The target was a histidine-containing phosphotransfer protein from Fagales.

Target sequence: MGQFMQLEQLEDKDNPNFLETLFSLYFDDAPKVIATIEQILMPSEEVLVDFNKLDIKLHRLKGSSASVGANKVLKSVNKALESCKKGDVEGCKAEVEILKEDYNALKNRLQAYLQVSTLSSKCIRTHRKYSG

Starting antibody Fv, with heavy (HC) and light (LC) chains each numbered sequentially: VH: EVQLQQSGAELVRPGALVKLSCKASGFSITDSLMHWVKQRPEQGLEWIGWIDPEEGHTIYDPRFRGKASITADTSSNTAYLQLSSLTSEDAAVYYCATAIHPFGLAFGYWGQGTTLTVSA VL: DIQMTQSPSSLFASLGGKVTITCKASQDVEEYVAWFQHKPGKGPRLLIHYSSIRAPGIPSRFSGSGSGRDYSFSISNLEPEDIATYYCLQDEDGSTFGGGTKLEIK

In silico complex, binder last:
Amino acid sequence: MGQFMQLEQLEDKDNPNFLETLFSLYFDDAPKVIATIEQILMPSEEVLVDFNKLDIKLHRLKGSSASVGANKVLKSVNKALESCKKGDVEGCKAEVEILKEDYNALKNRLQAYLQVSTLSSKCIRTHRKYSG
Amino acid sequence: EVQLQQSGAELVRPGALVKLSCKASGFSITDSLMHWVKQRPEQGLEWIGWIDPEEGHTIYDPRFRGKASITADTSSNTAYLQLSSLTSEDAAVYYCATAIHPFGLAFGYWGQGTTLTVSA
Amino acid sequence: DIQMTQSPSSLFASLGGKVTITCKASQDVEEYVAWFQHKPGKGPRLLIHYSSIRAPGIPSRFSGSGSGRDYSFSISNLEPEDIATYYCLQDEDGSTFGGGTKLEIK
Repeated sequence: MGQFMQLEQLEDKDNPNFLETLFSLYFDDAPKVIATIEQILMPSEEVLVDFNKLDIKLHRLKGSSASVGANKVLKSVNKALESCKKGDVEGCKAEVEILKEDYNALKNRLQAYLQVSTLSSKCIRTHRKYSG
Repeated sequence: EVQLQQSGAELVRPGALVKLSCKASGFSITDSLMHWVKQRPEQGLEWIGWIDPEEGHTIYDPRFRGKASITADTSSNTAYLQLSSLTSEDAAVYYCATAIHPFGLAFGYWGQGTTLTVSA
Repeated sequence: DIQMTQSPSSLFASLGGKVTITCKASQDVEEYVAWFQHKPGKGPRLLIHYSSIRAPGIPSRFSGSGSGRDYSFSISNLEPEDIATYYCLQDEDGSTFGGGTKLEIK
């Protein structure tokens, strides 16, 4: 909630479409990062999971999710990082499935909200729909 | 307002150890990655590594493994860079940086830099 | 280890003109490229991130583009305050700065 209000203030100063740009970047980038994470977690008999690369990608998703206040996604990312530190492939896979569901729910809510804000004042689009 | 305040200039002897600090204000370091960057005179910027202060995870550029150790103290909202076995190659300006602005992109805010001098 | 080859290393331009700086990555960096301005005695300043998105408060005369391995950064309508060294950075896998471009205006 506090970070969302700070983001709104940035939009009012120098970047009038800042929130829309921010969420558009997140919705473009997050599926790419998630797909990479899934590929890392699908080893063959001759290729083991690269936990260092997995850690890097999970931290990227963590940063972008925190920046947009995607708290449910962020919670699952943090749990996946805990499993990654332990080398727990199945734990990572389970949390990745949960974060994908939360990501899709967020995307659906915010796309509908942003379409309404195109017809309404900016303050309507910043209310409460974000917190899930 | 977001601010990164770095510790003052250091003059150290070869072979010594130094610990540089970067105190954040206007945000919690647990909400971001904290990066360290080296700049030698007449040379460009070199990324050293980052820390996730919430979990204590670190990643280093291979050139700095064994040289650099990045830590954080969340209670004082401060990140640290420790450099060991100092040589003349370590004399540089060191910056901390973070990405707390939207989308989590790195290096949105920078500290003012800390000059490290290594002399006999 | 991803290399960023930045060109040119130095550049002279006229006030009001336009300059373009390039960075070539050693592998696909998926648009995770940023551009920075650095002046002596100050910390670097983020100008462009995600290849083409201006940071808050950055004027539209700064622009970036590119994909895959090939990235460009341009400054139009050059002003005296644009005298600086400019760096690209990839952060797809770790972080790697380009070698820098020193811009002088005459």

All structures, and each mutation's effect on binding, were computed rather than measured.

## Round 1

With HC glutamate 55 to lysine, histidine 57 to asparagine, proline 102 to serine and phenylalanine 103 to threonine, the binder was predicted to hold the target far less firmly. No reliable pose emerged. HC Pro102 and Phe103 had covered target Phe18, Leu22, Leu25 and Tyr26, a nonpolar patch that small polar residues may suit poorly, although no single mutation could be blamed. The starting design remained the template, the best design so far.

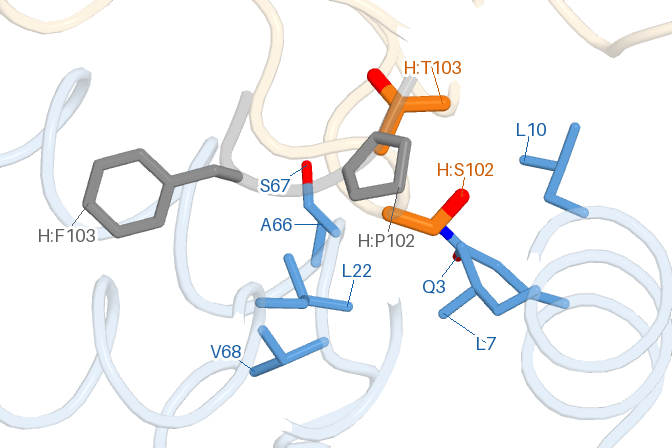
HC phenylalanine 103 to threonine and proline 102 to serine, laid onto the earlier pose, with old side chains gray, new ones orange and target residues, including Leu10, Leu22 and Ser67, blue. Throughout, dashed lines are the polar contacts of just the one model drawn; some don't hold up in repeat predictions, and the text doesn't count them.

## Round 2

HC histidine 57 to glutamate and proline 102 to glutamine, with LC proline 56 to aspartate and aspartate 91 to tyrosine, shifted predicted binding very unfavorably when placed in the template. The variant could not be positioned with confidence and was dropped. LC Asp91 had formed a salt bridge with target Arg60, which tyrosine cannot supply, but this was only one possible cause.

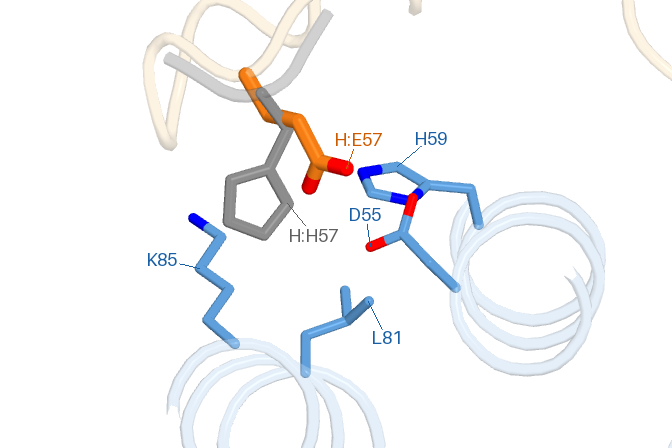
HC histidine 57 to glutamate, with target Asp55, His59, Leu81 and Lys85.

## Round 3

If LC tyrosine 32 to glutamate was introduced, binding was expected to weaken greatly. The tyrosine, in CDR-L1, had hydrogen-bonded to target Asp29 and rested against both it and Arg60. The variant had no dependable pose, but glutamate presumably gave up the ring's packing while bringing a negative charge next to target Asp29.

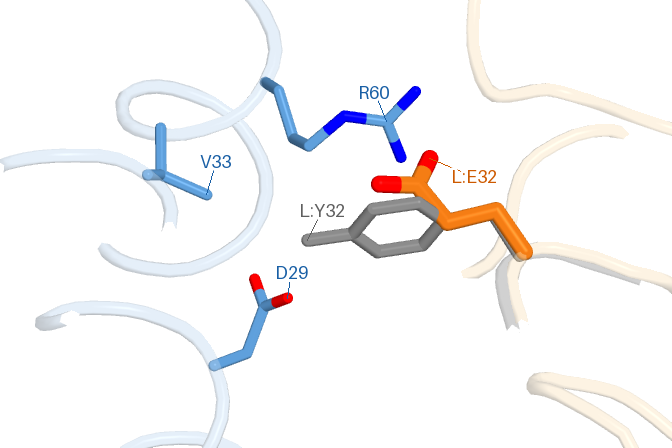
LC tyrosine 32 to glutamate, laid onto the earlier pose, with target Asp29, Val33 and Arg60.

## Round 4

HC phenylalanine 103 to valine probably left the binder attached about as tightly, according to the prediction. Valine still touched target Leu25 and Asp29, but the contacts with Tyr26, Ser64 and Ser67 lapsed, as did the hydrogen bond from LC Tyr50 to target Asp28. A smaller hydrophobic residue apparently sufficed in this CDR-H3 loop. The template kept phenylalanine.

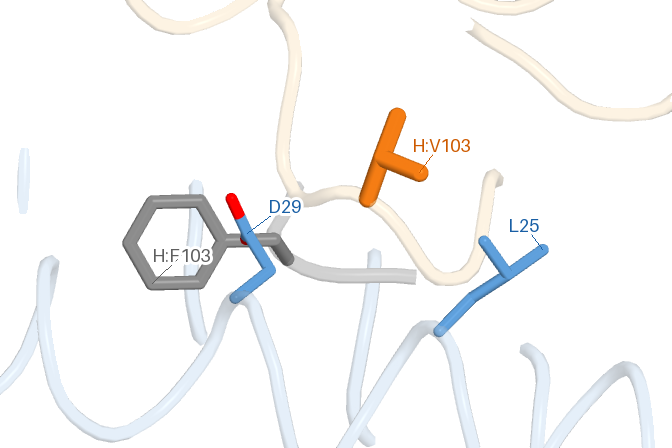
HC phenylalanine 103 to valine, with the old binder laid onto the new pose beside target Leu25 and Asp29.

## Round 5

With HC glycine 104 to tyrosine, the modelled binder held the target more firmly. Glycine had only grazed target Gly63, Ser64 and Ser67, whereas tyrosine packed against Leu25 and Asp29 and hydrogen-bonded to the latter. LC Glu30 also gained a backbone hydrogen bond with target Lys32. The ring plausibly filled unused space beside CDR-H3 while offering its hydroxyl to a carboxylate. This variant became the template.

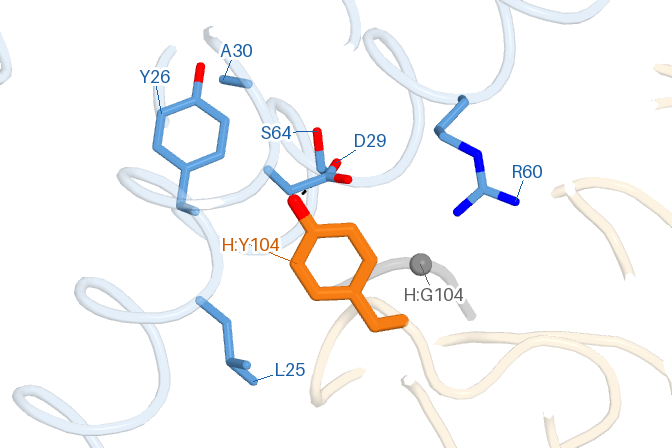
HC glycine 104 to tyrosine, with the old binder laid onto the new pose beside target Leu25, Asp29 and Ser64.

## Round 6

Placed together in the template, HC leucine 33 to aspartate and phenylalanine 103 to isoleucine, with LC tyrosine 32 to glycine and aspartate 93 to serine, shifted computed binding sharply downward. No convincing complex was obtained. HC Leu33 had leaned on target His59, and LC Tyr32 on target Asp29 and Arg60. Removing that tyrosine echoed round 3, though its share of the loss could not be separated.

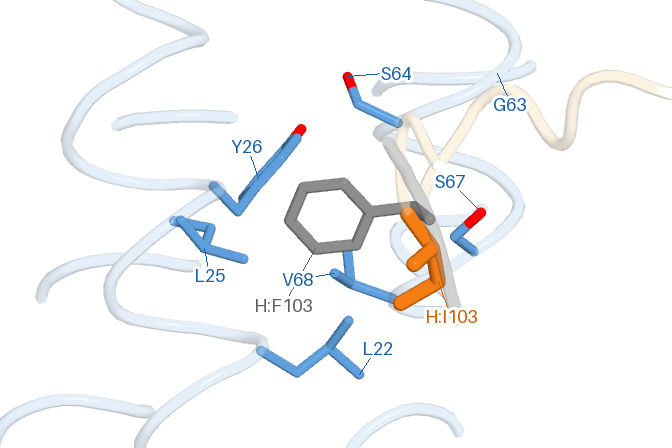
HC phenylalanine 103 to isoleucine, laid onto the earlier pose, with target Leu22, Leu25 and Tyr26.

## Round 7

If HC isoleucine 59 to glutamate was introduced alongside LC tyrosine 32 to tryptophan, histidine 49 to tyrosine and tyrosine 50 to alanine, binding was predicted to weaken severely. The new pose was uncertain. HC Ile59 and the framework residue LC His49 had been peripheral, but LC Tyr50 had covered target Leu25 and hydrogen-bonded to Asp28 and Lys32. Alanine could hardly replace it, and tryptophan may have fitted poorly at LC 32, but neither was tested alone.

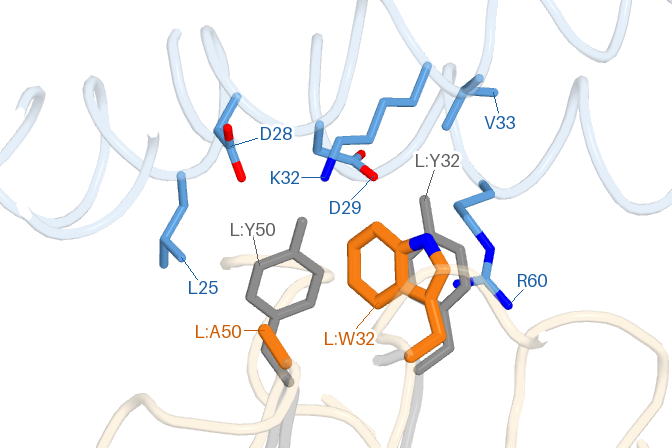
LC tyrosine 32 to tryptophan and tyrosine 50 to alanine, with target Leu25, Asp28, Asp29, Lys32 and Arg60.

## Round 8

HC phenylalanine 103 to proline probably left the modelled binder less tightly bound. In this template, phenylalanine lay against target Leu22, Leu25, Tyr26, Ser64 and Ser67, while proline merely brushed Gly63, Ser64 and Ser67. LC Glu30, Glu31 and Tyr50 also lost their polar links to target Lys32. Proline seemed too short to reach the nonpolar patch and may have constrained the loop.

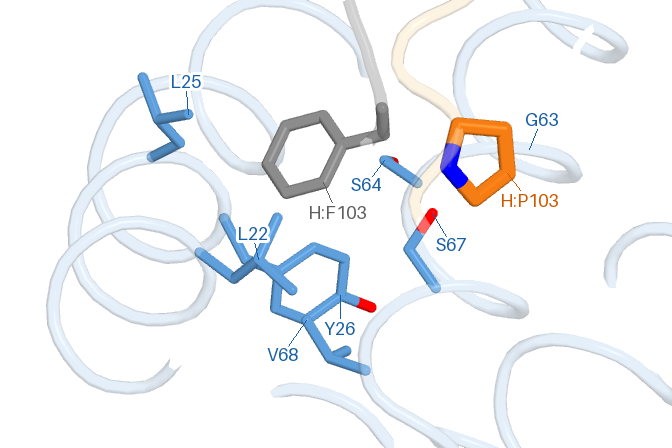
HC phenylalanine 103 to proline, with target Leu22, Leu25, Tyr26 and Ser64.

## Round 9

With HC phenylalanine 103 to threonine, the binder was computed to hold the target less firmly. Threonine made no lasting contact, and LC Glu30 lost its bond to target Lys32, although HC Pro102 now reached target Leu10. Since the similarly sized valine had been tolerated, polarity was a likely cause, with the caveat that valine was tested before HC Tyr104 was present.

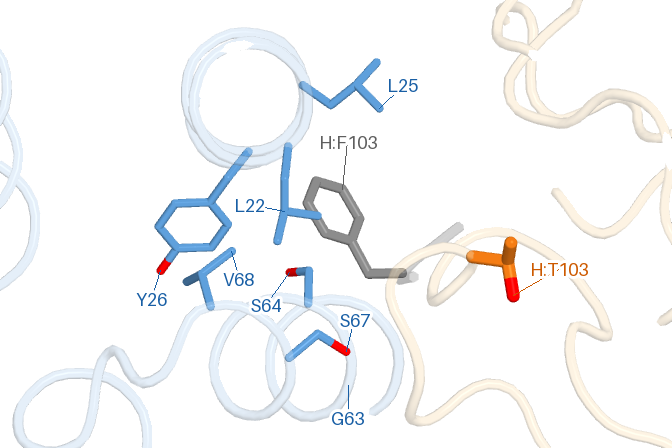
HC phenylalanine 103 to threonine, with target Leu22, Leu25, Tyr26 and Ser67.

## Round 10

HC glutamate 54 to serine, with LC glutamate 30 to threonine, tyrosine 50 to histidine and isoleucine 53 to valine, left predicted binding about where it was in the template. HC Ser54 replaced a salt bridge to target Lys62 with a hydrogen bond. LC His50 and Val53 still covered target Leu25, while LC polar links to target Asp28 and Lys32 disappeared. Those links thus appeared dispensable in this combination, which was not carried forward.

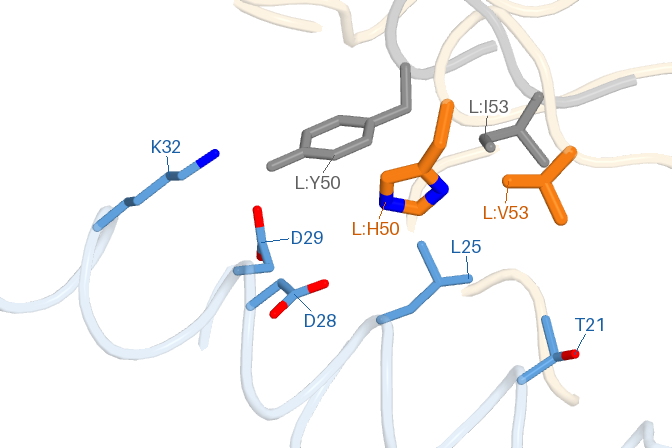
LC tyrosine 50 to histidine and isoleucine 53 to valine, with target Leu25, Asp28 and Lys32.

## Round 11

If HC histidine 57 to aspartate was introduced, binding was expected to improve. The local contacts did not explain this: the CDR-H2 histidine had packed against and hydrogen-bonded to target Asp55, whereas aspartate put a like charge beside it. Elsewhere, HC Trp50 gained packing against target Ile56 and LC Glu92 a salt bridge with target Lys53, so the smaller residue may have let the interface settle differently. The mutation entered the template.

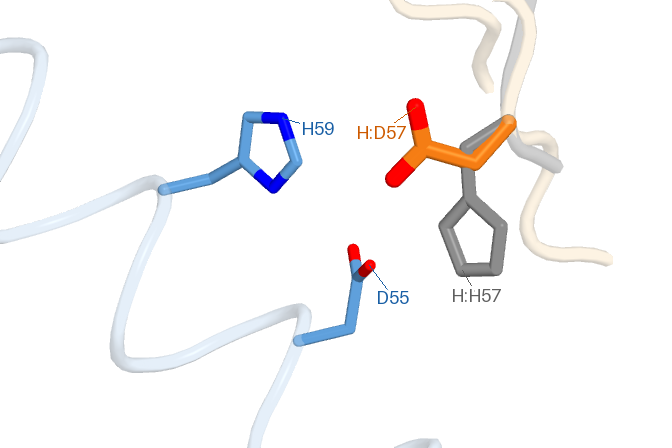
HC histidine 57 to aspartate, with target Asp55 and His59.

## Round 12

HC tryptophan 50 to serine probably loosened binding, as modelled. The broad indole had lain against target Ile56 and His59, and serine kept neither contact, presumably leaving a gap. HC Ile59 also parted from target Asn52, LC Glu92 lost its bridge to target Lys53, and HC Glu55 approached the like-charged target Glu82.

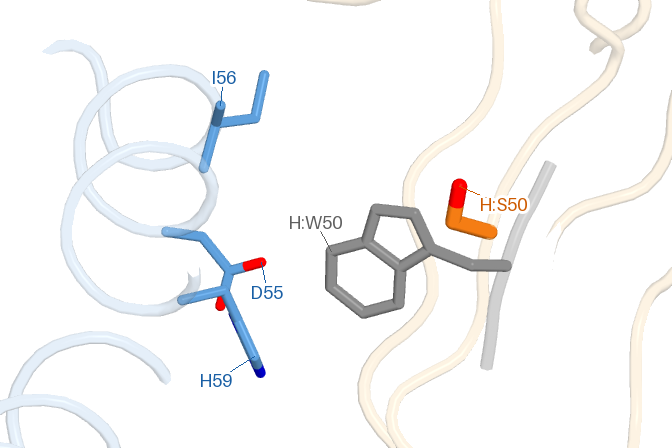
HC tryptophan 50 to serine, with target Asp55, Ile56 and His59.

## Round 13

With LC tyrosine 50 to tryptophan, the binder's predicted hold was less firm. Tryptophan packed against target Leu25 and Asp29 but lacked tyrosine's hydrogen bond to Lys32. Farther away, HC His101 engaged target Gln3, while HC Trp50 and Ile59 lost target Ile56 and Asn52, respectively. As round 10 had tolerated losing the hydroxyl, the larger ring may instead have displaced the binder.

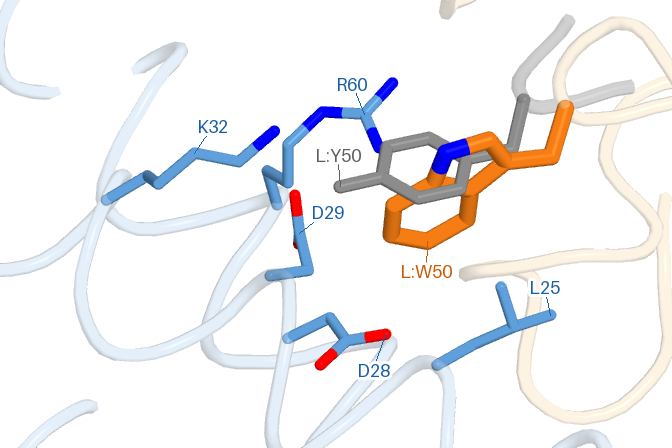
LC tyrosine 50 to tryptophan, with target Leu25, Asp29 and Lys32.

## Round 14

HC aspartate 31 to asparagine, when placed in the template, left computed binding essentially unchanged. Neither residue touched the target consistently, so charge at this CDR-H1 position seemed to matter little. HC Ile59 lost its packing against target Asn52 without evident cost. The mutation was not retained.

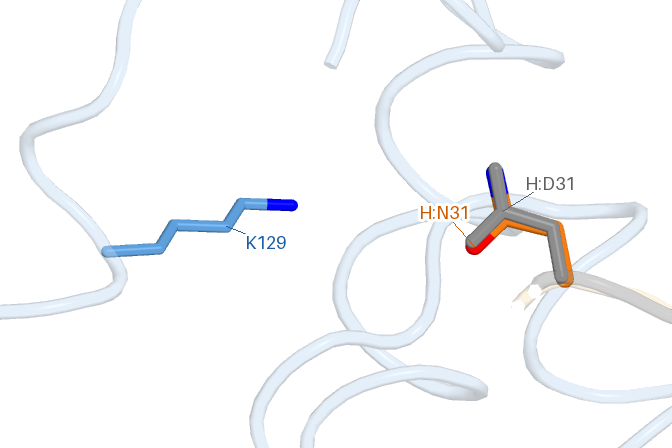
HC aspartate 31 to asparagine, with target Lys129.

## Round 15

If HC aspartate 57 to tyrosine was introduced, binding was predicted to weaken greatly. Tyrosine looked favorable locally, removing the like charge, packing against target Asp55 and hydrogen-bonding to Asn52. However, HC Pro102 lost target Phe18, and LC Glu92 its bridge to target Lys53. Together with round 11, this suggested that bulk at HC 57 cost contacts elsewhere.

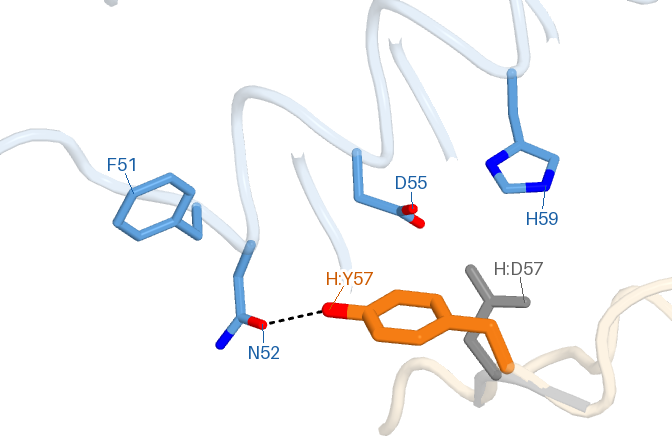
HC aspartate 57 to tyrosine, with target Asn52, Asp55 and His59.

## Round 16

HC glutamate 54 to aspartate and glutamate 55 to leucine, with LC glutamate 92 to aspartate and aspartate 93 to tyrosine, probably left the modelled binder more tightly bound. HC Asp54 and LC Asp92 preserved salt bridges to target Lys62 and Lys57, respectively, though the bridge to Lys53 was lost. HC Leu55 traded a salt bridge with target Lys85 for packing against Leu81, keeping the backbone hydrogen bond to Lys85.

LC Asp93 had rested on target Lys53 alone, whereas tyrosine also covered Lys57 and Ile56, the latter released by HC Trp50. Added nonpolar contact may have outweighed the lost charge pairs, but no mutation could be credited individually. All were kept.

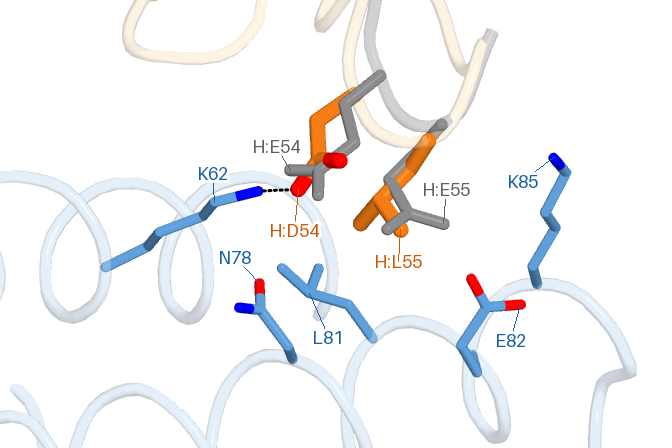
HC glutamate 55 to leucine and glutamate 54 to aspartate, with target Lys62, Leu81 and Lys85.

## Final design and predicted preferences

The round 16 variant was the best overall, with a confidently modelled interface and far better predicted binding than the start. Its new residues were HC Asp54, Leu55, Asp57 and Tyr104, and LC Asp92 and Tyr93.

Final sequence: VH: EVQLQQSGAELVRPGALVKLSCKASGFSITDSLMHWVKQRPEQGLEWIGWIDPDLGDTIYDPRFRGKASITADTSSNTAYLQLSSLTSEDAAVYYCATAIHPFYLAFGYWGQGTTLTVSA VL: DIQMTQSPSSLFASLGGKVTITCKASQDVEEYVAWFQHKPGKGPRLLIHYSSIRAPGIPSRFSGSGSGRDYSFSISNLEPEDIATYYCLQDDYGSTFGGGTKLEIK

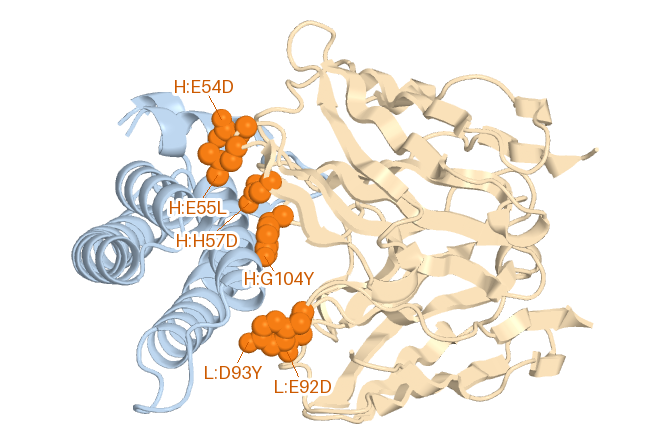
The final complex, with the target pale blue, the binder pale orange and side chains differing from the start as orange spheres.

The predictions favored aromatic and aliphatic side chains against the target's helices: LC Tyr32 at target Asp29 and Arg60, HC Trp50 and Leu33 at target His59, and LC Tyr50 and Ile53 at target Leu25. They preferred tyrosine to glycine at HC 104, although it finally lay against target Gly63 and Ser64 rather than its first partners. Earlier templates favored phenylalanine or valine at HC 103, but this position was not among the final main contacts.

Around this packing, the favored design placed acidic residues opposite basic ones: HC 52 and 54 at target Lys62, LC 91 at target Arg60 and LC 92 at target Lys57. Leucine at HC 55 and tyrosine at LC 93 were supported only as part of a group, whereas aspartate at HC 57 was favored on its own despite its acidic neighbor.

The predictions disfavored glutamate at LC 32, serine at HC 50, proline or threonine at HC 103, and larger rings at LC 50 or HC 57, even where those rings made new local contacts.